# Nanobody substitutions against the Doc toxin

The target was the bacterial Death on curing protein, the Doc toxin.

Target sequence: MKVIYTEQSLDSLEESLHFLIEEQELPLEKVLAIKTQLLDRADSLVTYSKTGQIEEYLEHLDKEHRRLIEGYFKIIYRIEGELIYITDFFDTRQNPEKMKG

Starting nanobody, numbered sequentially along its chain: EVQLVESGGGLVQPGRSLTLSCAASGFTLSDYLVGWYRQAPGKQRELVAAIYRNKTAYADSVKGRFTISRDNAKNSIYLQMNSLRPEDTALYYCARATLALRFDGGGVWGQGTQVTVSS

Computed backbone of the complex, before any changes:
């Protein structure tokens, strides 16, 4: 199994981390720790790919999107053969309609 | 071409100070997460200090002794290292990334400058 970060997921994470720094004024040390926790949690899927529950909000996409929860974030992913695609890092304090699959 | 060039390393006695410099070319430093990393023999590379916009971060082992700064006009960052200890001996790297990127997973690195703290 191999974890693949989509450009969409990294852009979403970048925007969220930037927001934490600039708008919520979290210390940079805290924001970097959050990034590391999210990326480490996503990388763990190489061993435990089916540990995430089906993400019901994305069922209309019919690709069996799953989620892990880490702090205020959902890590959204789907499995395709031996590849695990990370499709979003979603801050759950946002409108669920912004969630991407 | 994107480049980072470190300078200012050397041999110093414990308790002394040293300033490292990193000059960037091919990109604007202020648009990125930029930082100093170090690697001692037999150890993994570790973050020492980072700067993003107006915010700084430091490893616990260097807080109060090291200061990162950025000079946008010179497109450079600096690491002021005070009260140096033998444990600070390492190859020091300047690096850049976006916020979401792991540095070791695709960041841009310089070649490093050696700092040796010894009697």
């Amino acid at each position: 199994m191999k974890v693949i970060y989509t450009e969409q997921s990294l852009d979403s994470l970048e925007e969220s981390l930037h927001f934490l720094i600039e708008e919520q004024e979290l210390p940079l040390e805290k924001v970097l720790a959050i990034k590391t926790q999210l990326l480490d949690r996503a990388d763990s899927l190489v061993t435990y790919s089916k540990t995430g529950q089906i993400e019901e909000y994305l069922e209309h996409l019919d690709k069996e999107h799953r989620r892990l929860i880490e702090g205020y974030f959902k890590i959204i992913y789907r499995i395709e053969g031996e590849l695990i695609y990370i499709t979003d890092f979603f801050d759950t304090r946002q409108n669920p309609e912004k969630m991407k699959g | 071409e994107v480049q980072l060039v470190e300078s200012g390393g050397g041999l110093v006695q414990p308790g002394r100070s040293l300033t490292l410099s990193c000059a960037a070319s091919g990109f604007t430093l202020s648009d990125y997460l930029v930082g100093w990393y170090r690697q001692a023999p037999g150890k993994q590379r570790e973050l020492v200090a980072a700067i993003y916009r107006n915010k700084t971060a430091y490893a616990d082992s260097v807080k109060g002794r090291f200061t990162i700064s950025r000079d946008n006009a010179k497109n450079s960052i600096y690491l002021q290292m005070n009260s140096l200890r033998p444990e600070d001996t390492a190859l020091y790297y300047c690096a850049r990334a976006t916020l979401a990127l792991r540095f070791d997973g695709g960041g841009v690195w310089g070649q490093g400058t050696q700092v040796t703290v010894s009697s």

All structures and outcomes were computed rather than measured, with each effect judged by comparing predicted interfaces.

## Trial 1: leucine 33 to threonine

The binder's leucine 33, in CDR1, rested against target Leu28 and was changed to threonine. The variant's affinity was estimated to be far lower than that of the baseline, at this point the starting design.

The variant could not be placed on the target with confidence, so its contacts were unknown. Threonine is shorter and more polar than leucine, and may have been a poor partner for this hydrophobic spot.

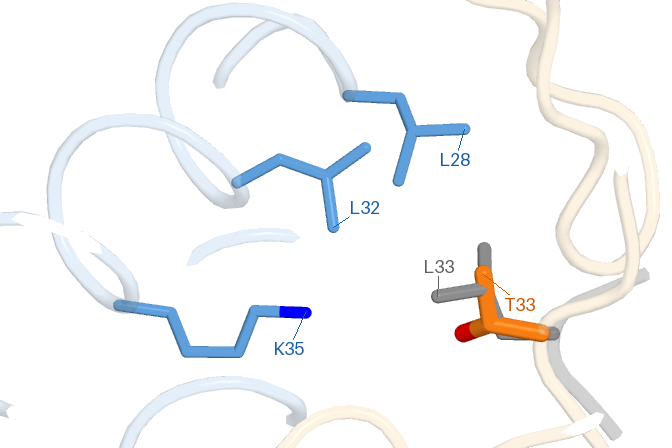
Leucine 33 to threonine, with the old side chain in gray, the new one in orange, and target Leu28, Leu32 and Lys35 in blue. Throughout, dashed lines are the polar contacts of just the one model drawn; the text counts only contacts that most of the models share.

## Trial 2: threonine 98 to phenylalanine

Threonine 98 in CDR3, which only grazed target Glu14 and Lys35, became phenylalanine. With this substitution, the binder was predicted to rank alongside the baseline, and threonine was kept.

The new ring lay against target Glu14. An aromatic group offers no complementary charge to an acidic side chain, which may be why the added contact brought no clear benefit.

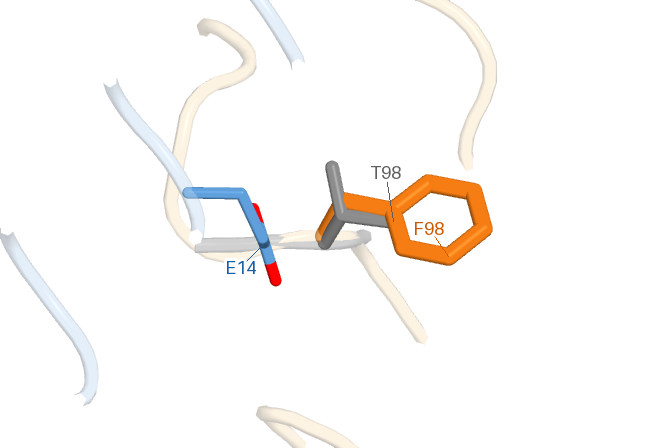
Threonine 98 to phenylalanine, shown with target Glu14.

## Trial 3: aspartate 104 to glutamate

Aspartate 104 in CDR3 had no consistent contact with the target and was lengthened to glutamate. The substitution was predicted to improve binding, and the variant became the baseline.

Glu104 made no lasting contact either, but packing appeared elsewhere: binder Leu33 against target Leu32, binder Arg53 against target Glu22, and binder Ala100 against target Leu10. The longer side chain may have altered how the loop settled, though the contacts did not reveal how.

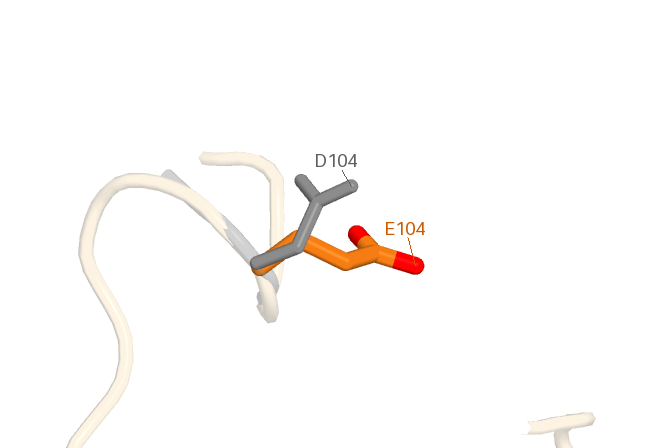
Aspartate 104 to glutamate, with no target residue near enough to draw.

## Trial 4: leucine 99 to glutamine

Leucine 99 in CDR3 was changed to glutamine. The leucine had nestled among target Glu14, Leu17, His18 and Ile21, while its backbone formed hydrogen bonds to target Glu14 and Lys35. Predicted affinity fell far below the baseline.

Gln99 had no stable hold on the target, and the binder shifted. Binder Tyr52 lost its hydrogen bond to target His18 and its packing on target Leu28, and binder Arg53 left target Glu22. Instead, binder Tyr32 met target Glu14 and His18, and the backbone of binder Leu33 bonded to that histidine. A polar amide probably suited the hydrophobic patch around target Leu17 and Ile21 poorly.

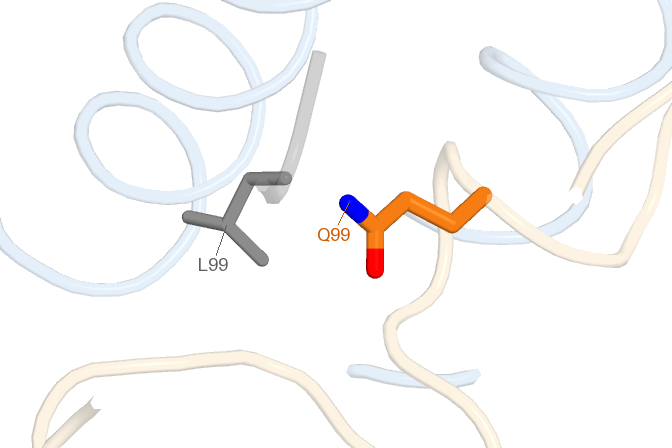
Leucine 99 to glutamine, with the old binder overlaid on the new pose and no target residue close enough to show.

## Trial 5: leucine 99 to alanine

The same binder leucine, seated against the target helix from Glu14 to Ile21, was shortened to alanine. Affinity was estimated to be lower than that of the baseline.

Ala99 also failed to hold the target, and the pose shifted, with the same new CDR1 contacts as for glutamine. Because alanine is nonpolar, this suggested that the site needed leucine's bulk as well as its hydrophobicity.

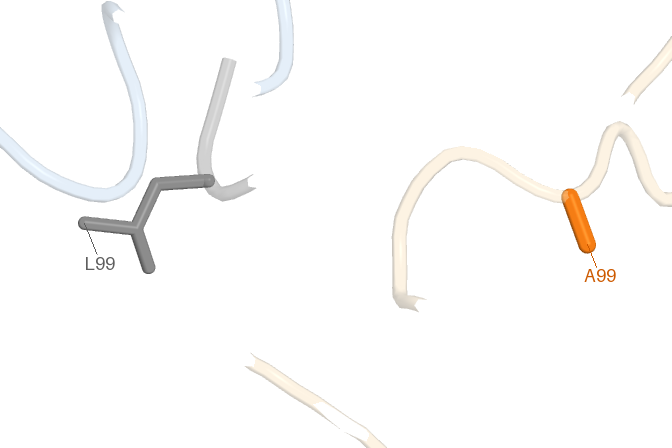
Leucine 99 to alanine, with the old binder superposed on the new pose and no target residue within drawing range.

## Trial 6: alanine 57 to glycine and leucine 99 to tyrosine

Alanine 57 in CDR2, which lay against target Leu28 and Glu29, became glycine, while binder leucine 99, on the patch around target Leu17 and Ile21, became tyrosine. With both substitutions, the binder was predicted to rank far below the baseline.

Gly57 only brushed its former partners, and Tyr99 kept just the packing on target Glu14. Binder Leu101 moved from target Leu10 to Leu17, binder Arg53 gained a salt bridge to target Glu22, and binder Arg102 lost its hydrogen bond to the backbone of target Leu39. Tyrosine may have been too large for the leucine site, but its effect could not be separated from that of the glycine.

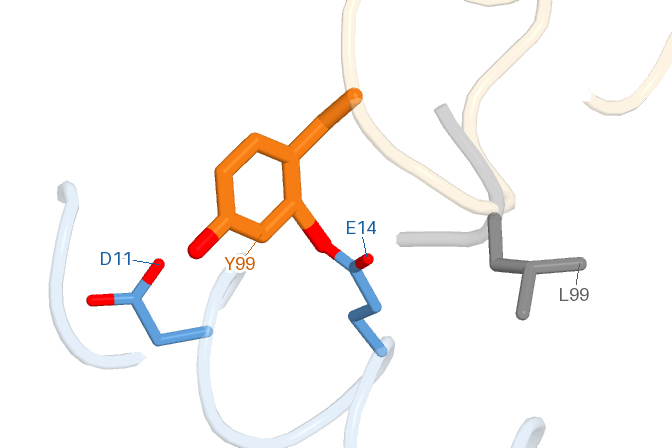
Leucine 99 to tyrosine near target Asp11 and Glu14, with the old binder overlaid on the new pose.

## Trial 7: isoleucine 51 to proline

Isoleucine 51 in CDR2, in only marginal contact with target Leu28, was replaced by proline. The substitution was predicted to impair binding severely.

No reliable pose emerged. With so little direct contact at stake, the cause was probably structural: proline lacks a backbone amide hydrogen and could have distorted the strand that presents binder Tyr52.

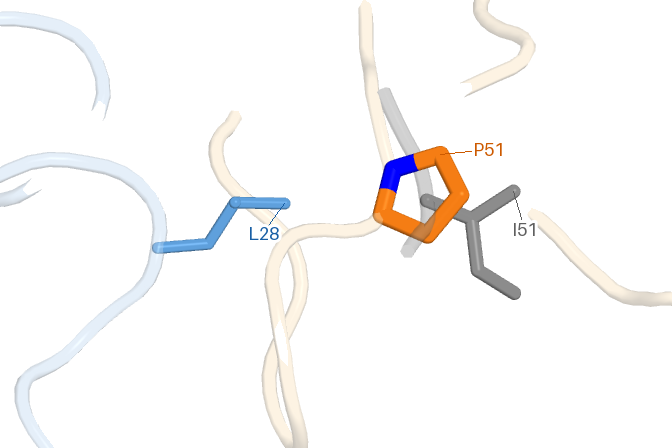
Isoleucine 51 to proline near target Leu28, with the variant placed on the earlier design's pose.

## Trial 8: threonine 98 to lysine

Binder threonine 98, at the fringe of target Glu14 and Lys35, was changed to lysine. Predicted affinity went up, and Lys98 joined Glu104 in the baseline.

Lys98 packed against target Glu14. Phenylalanine had done so without benefit on the earlier baseline, so a flexible, positively charged side chain may have suited this acidic neighbor better. No salt bridge was seen, however.

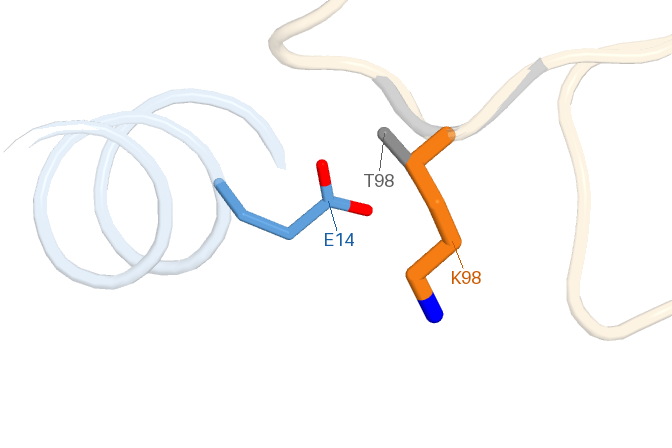
Threonine 98 to lysine, shown with target Glu14.

## Trial 9: arginine 102 to serine

Arginine 102 in CDR3 was replaced by serine. The arginine had lain along target Leu39, hydrogen-bonded to its backbone, and formed salt bridges with target Asp40 and Asp43. The variant's estimated affinity was lower than the baseline's.

Ser102 lost all of these interactions and only skimmed target Lys35. It presumably lacked both the reach and the charge to engage the acidic patch.

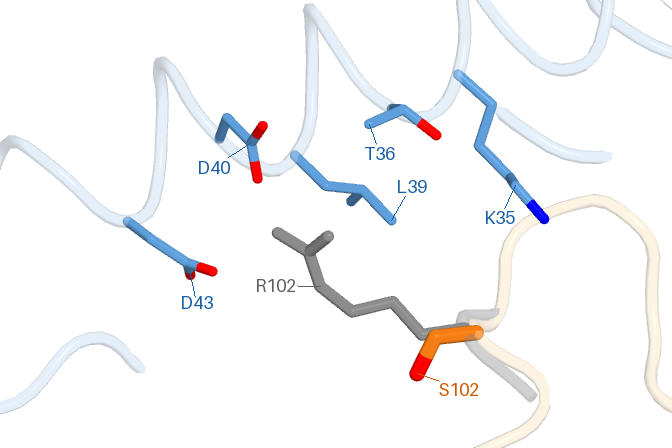
Arginine 102 to serine, with target Lys35, Thr36, Leu39, Asp40 and Asp43.

## Trial 10: arginine 53 to glycine

Arginine 53 in CDR2, which leaned on target Glu22, became glycine. The variant was predicted to rank level with the baseline, and arginine was retained.

Gly53 scarcely reached target Glu22, while binder Lys55 gained packing against target Glu25. Either the arginine contributed little or the new contact made up for it.

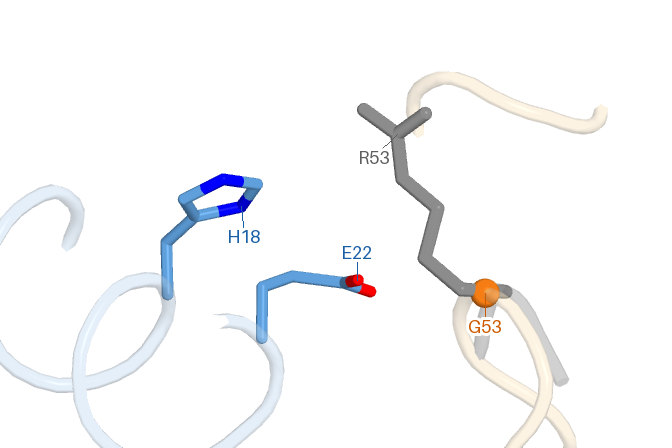
Arginine 53 to glycine, with target His18 and Glu22.

## Trial 11: lysine 98 to glycine

Binder lysine 98, which rested on target Glu14, was changed to glycine. The substitution was predicted to weaken binding greatly.

Gly98 had only a glancing contact with target Lys35, and the backbones of binder Leu99 and Ala100 lost their hydrogen bonds to target Glu14. Those bonds had been present with threonine as well as lysine, so glycine's flexibility probably loosened the neighboring stretch of loop, beyond the cost of losing the side chain.

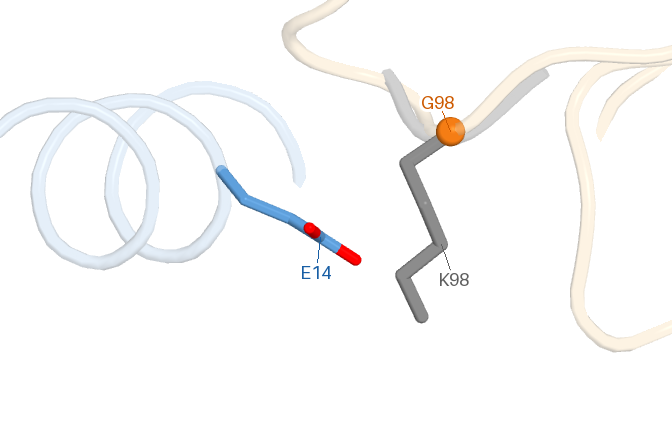
Lysine 98 to glycine, shown with target Glu14.

## Trial 12: alanine 50 to valine and tyrosine 52 to aspartate

In CDR2, alanine 50 became valine and tyrosine 52 became aspartate. The alanine had lightly touched target Leu28 and Leu32, whereas the tyrosine had covered target His18, Ile21 and Leu28 and hydrogen-bonded to the histidine. Predicted affinity went down.

Val50 remained peripheral. Asp52 kept the hydrogen bond and the contact with target Leu28 but no longer packed on target His18 or Ile21. Binder Arg53 gained packing on target His18 and a salt bridge to target Glu22, while binder Leu33 and Leu99 each lost some packing. Removal of the aromatic ring was a plausible cause, although neither substitution was tried alone.

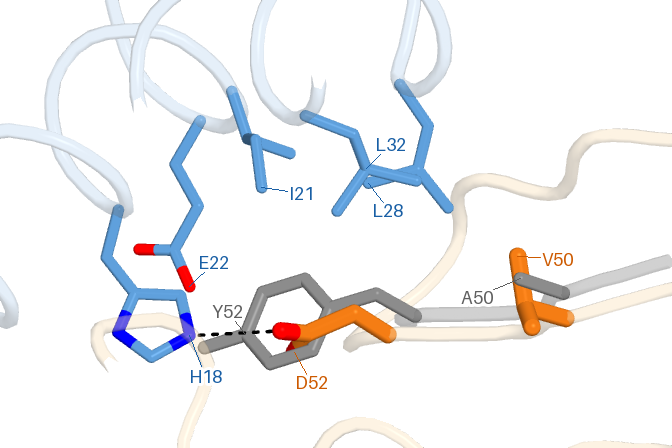
Tyrosine 52 to aspartate and alanine 50 to valine, with target His18, Ile21, Glu22, Leu28 and Leu32.

## Trial 13: leucine 101 to alanine

Leucine 101 in CDR3, which touched target Leu10 and bonded through its backbone to target Lys35, was trimmed to alanine. Affinity was estimated to be close to that of the baseline, which stayed unchanged.

Ala101 preserved the backbone hydrogen bond, but neither it nor binder Ala100 packed against target Leu10. That packing therefore appeared dispensable.

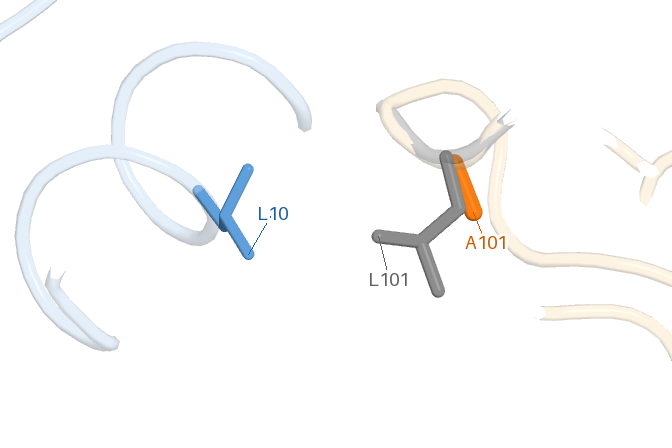
Leucine 101 to alanine, shown with target Leu10.

## Trial 14: arginine 102 to lysine

Binder arginine 102, the partner of target Leu39, Asp40 and Asp43, was exchanged for lysine. With this substitution, the binder was predicted to rank below the baseline.

Lys102 kept the packing and salt bridges but lost the hydrogen bond to the backbone of target Leu39. Binder Ala100 also left target Leu10, a loss tolerated in the preceding trial. Charge alone thus seemed insufficient, and arginine's guanidinium group probably mattered because it can donate hydrogen bonds across a wider span.

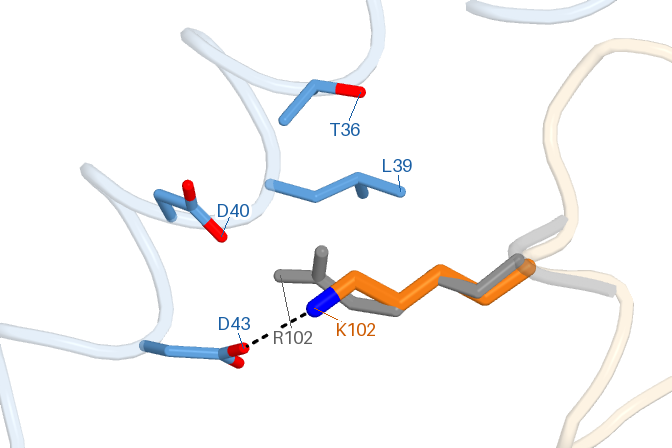
Arginine 102 to lysine, with target Thr36, Leu39, Asp40 and Asp43.

## Trial 15: leucine 99 to tyrosine and leucine 101 to phenylalanine

Binder leucine 99, on target Glu14, Leu17, His18 and Ile21, became tyrosine, and binder leucine 101, on target Leu10 and Lys35, became phenylalanine. Together the substitutions were predicted to impair binding sharply.

The pose shifted, and Phe101 took over much of the former role of binder Leu99, packing on target Leu17, His18 and Ile21 and bonding through its backbone to target Glu14 and Lys35. Tyr99 touched only target Glu14, binder Arg102 reached target Glu7 and Leu10, and binder Leu33, Tyr52 and Lys98 each lost contacts. The loop had apparently slipped out of register, filling the hydrophobic patch at the expense of the surrounding interface. Neither substitution could be assigned sole responsibility.

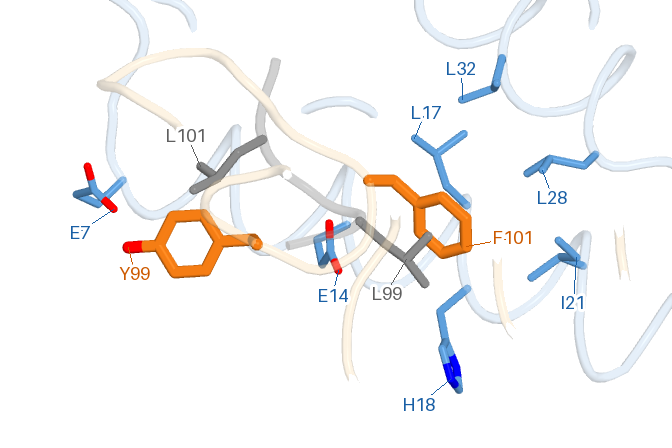
Leucine 101 to phenylalanine and leucine 99 to tyrosine, with the old binder overlaid on the new pose and target residues including Glu7, Glu14, Leu17, His18 and Ile21.

## Trial 16: valine 34 to alanine and glycine 105 to threonine

Valine 34 in CDR1 became alanine, and glycine 105 in CDR3 became threonine. Neither original residue had a persistent target contact. Predicted affinity rose, and both substitutions entered the baseline.

The new residues made no stable contact either, so the interface did not explain the gain. Altered internal packing or a less flexible CDR3 was possible, but the individual contributions were unknown.

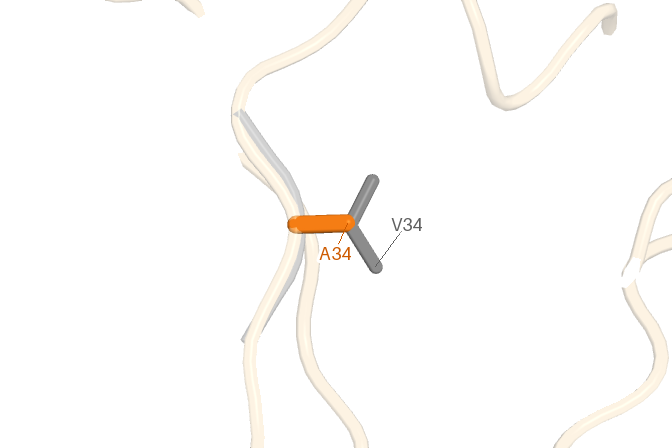
Valine 34 to alanine, with no target residue close enough to appear.

## Trial 17: leucine 33 to aspartate

Binder leucine 33, by now against both target Leu28 and Leu32, was changed to aspartate. The variant's affinity was estimated to be far lower than the baseline's.

Asp33 only grazed target Leu32 and Lys35. Binder Leu99 lost its packing on target Glu14 and His18, and binder Ala100 left target Leu10. As with threonine, a short polar side chain probably could not cover the target leucines, and the disturbance seemed to spread into CDR3.

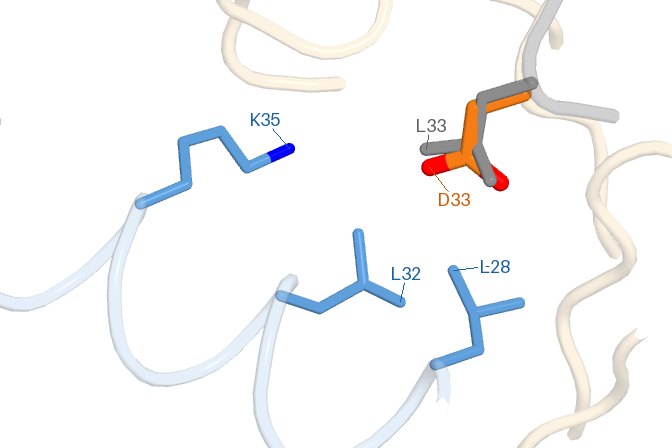
Leucine 33 to aspartate, with target Leu28, Leu32 and Lys35.

## The substitutions carried forward

The best design combined valine 34 to alanine, threonine 98 to lysine, aspartate 104 to glutamate and glycine 105 to threonine. It was predicted to bind far better than the starting nanobody, and its interface was modelled with confidence.

Final sequence: EVQLVESGGGLVQPGRSLTLSCAASGFTLSDYLAGWYRQAPGKQRELVAAIYRNKTAYADSVKGRFTISRDNAKNSIYLQMNSLRPEDTALYYCARAKLALRFETGGVWGQGTQVTVSS

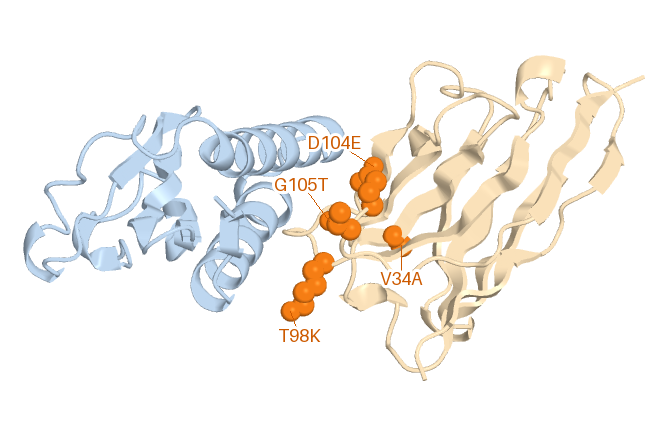
The whole final complex, with the target in pale blue, the binder in pale orange, and side chains that differ from the start as orange spheres.

## What Doc wanted from a binder

The predictions favored hydrophobic cover for the target's helices: binder Leu99 on target Leu17, His18 and Ile21, and binder Leu33 on target Leu28 and Leu32. Binder Tyr52 spanned these patches and Ala57 lay at their edge, though both were changed only in paired substitutions.

They also favored basic side chains beside the target's acidic ones, with binder Lys98 at target Glu14 and specifically arginine at binder position 102 for target Asp40, Asp43 and the Leu39 backbone. The backbone of binder residues 99 to 101 appeared to anchor CDR3 through hydrogen bonds to target Glu14 and Lys35. Binder positions 53 and 101 tolerated smaller residues, while Glu104 and the pairing of Ala34 with Thr105 were favored without steady target contact.

The predictions argued against short polar residues at binder position 33, small or polar ones at 99, glycine at 98 and proline at 51. They also disfavored the combinations containing tyrosine at 99 or aspartate at 52, even though these created new contacts elsewhere.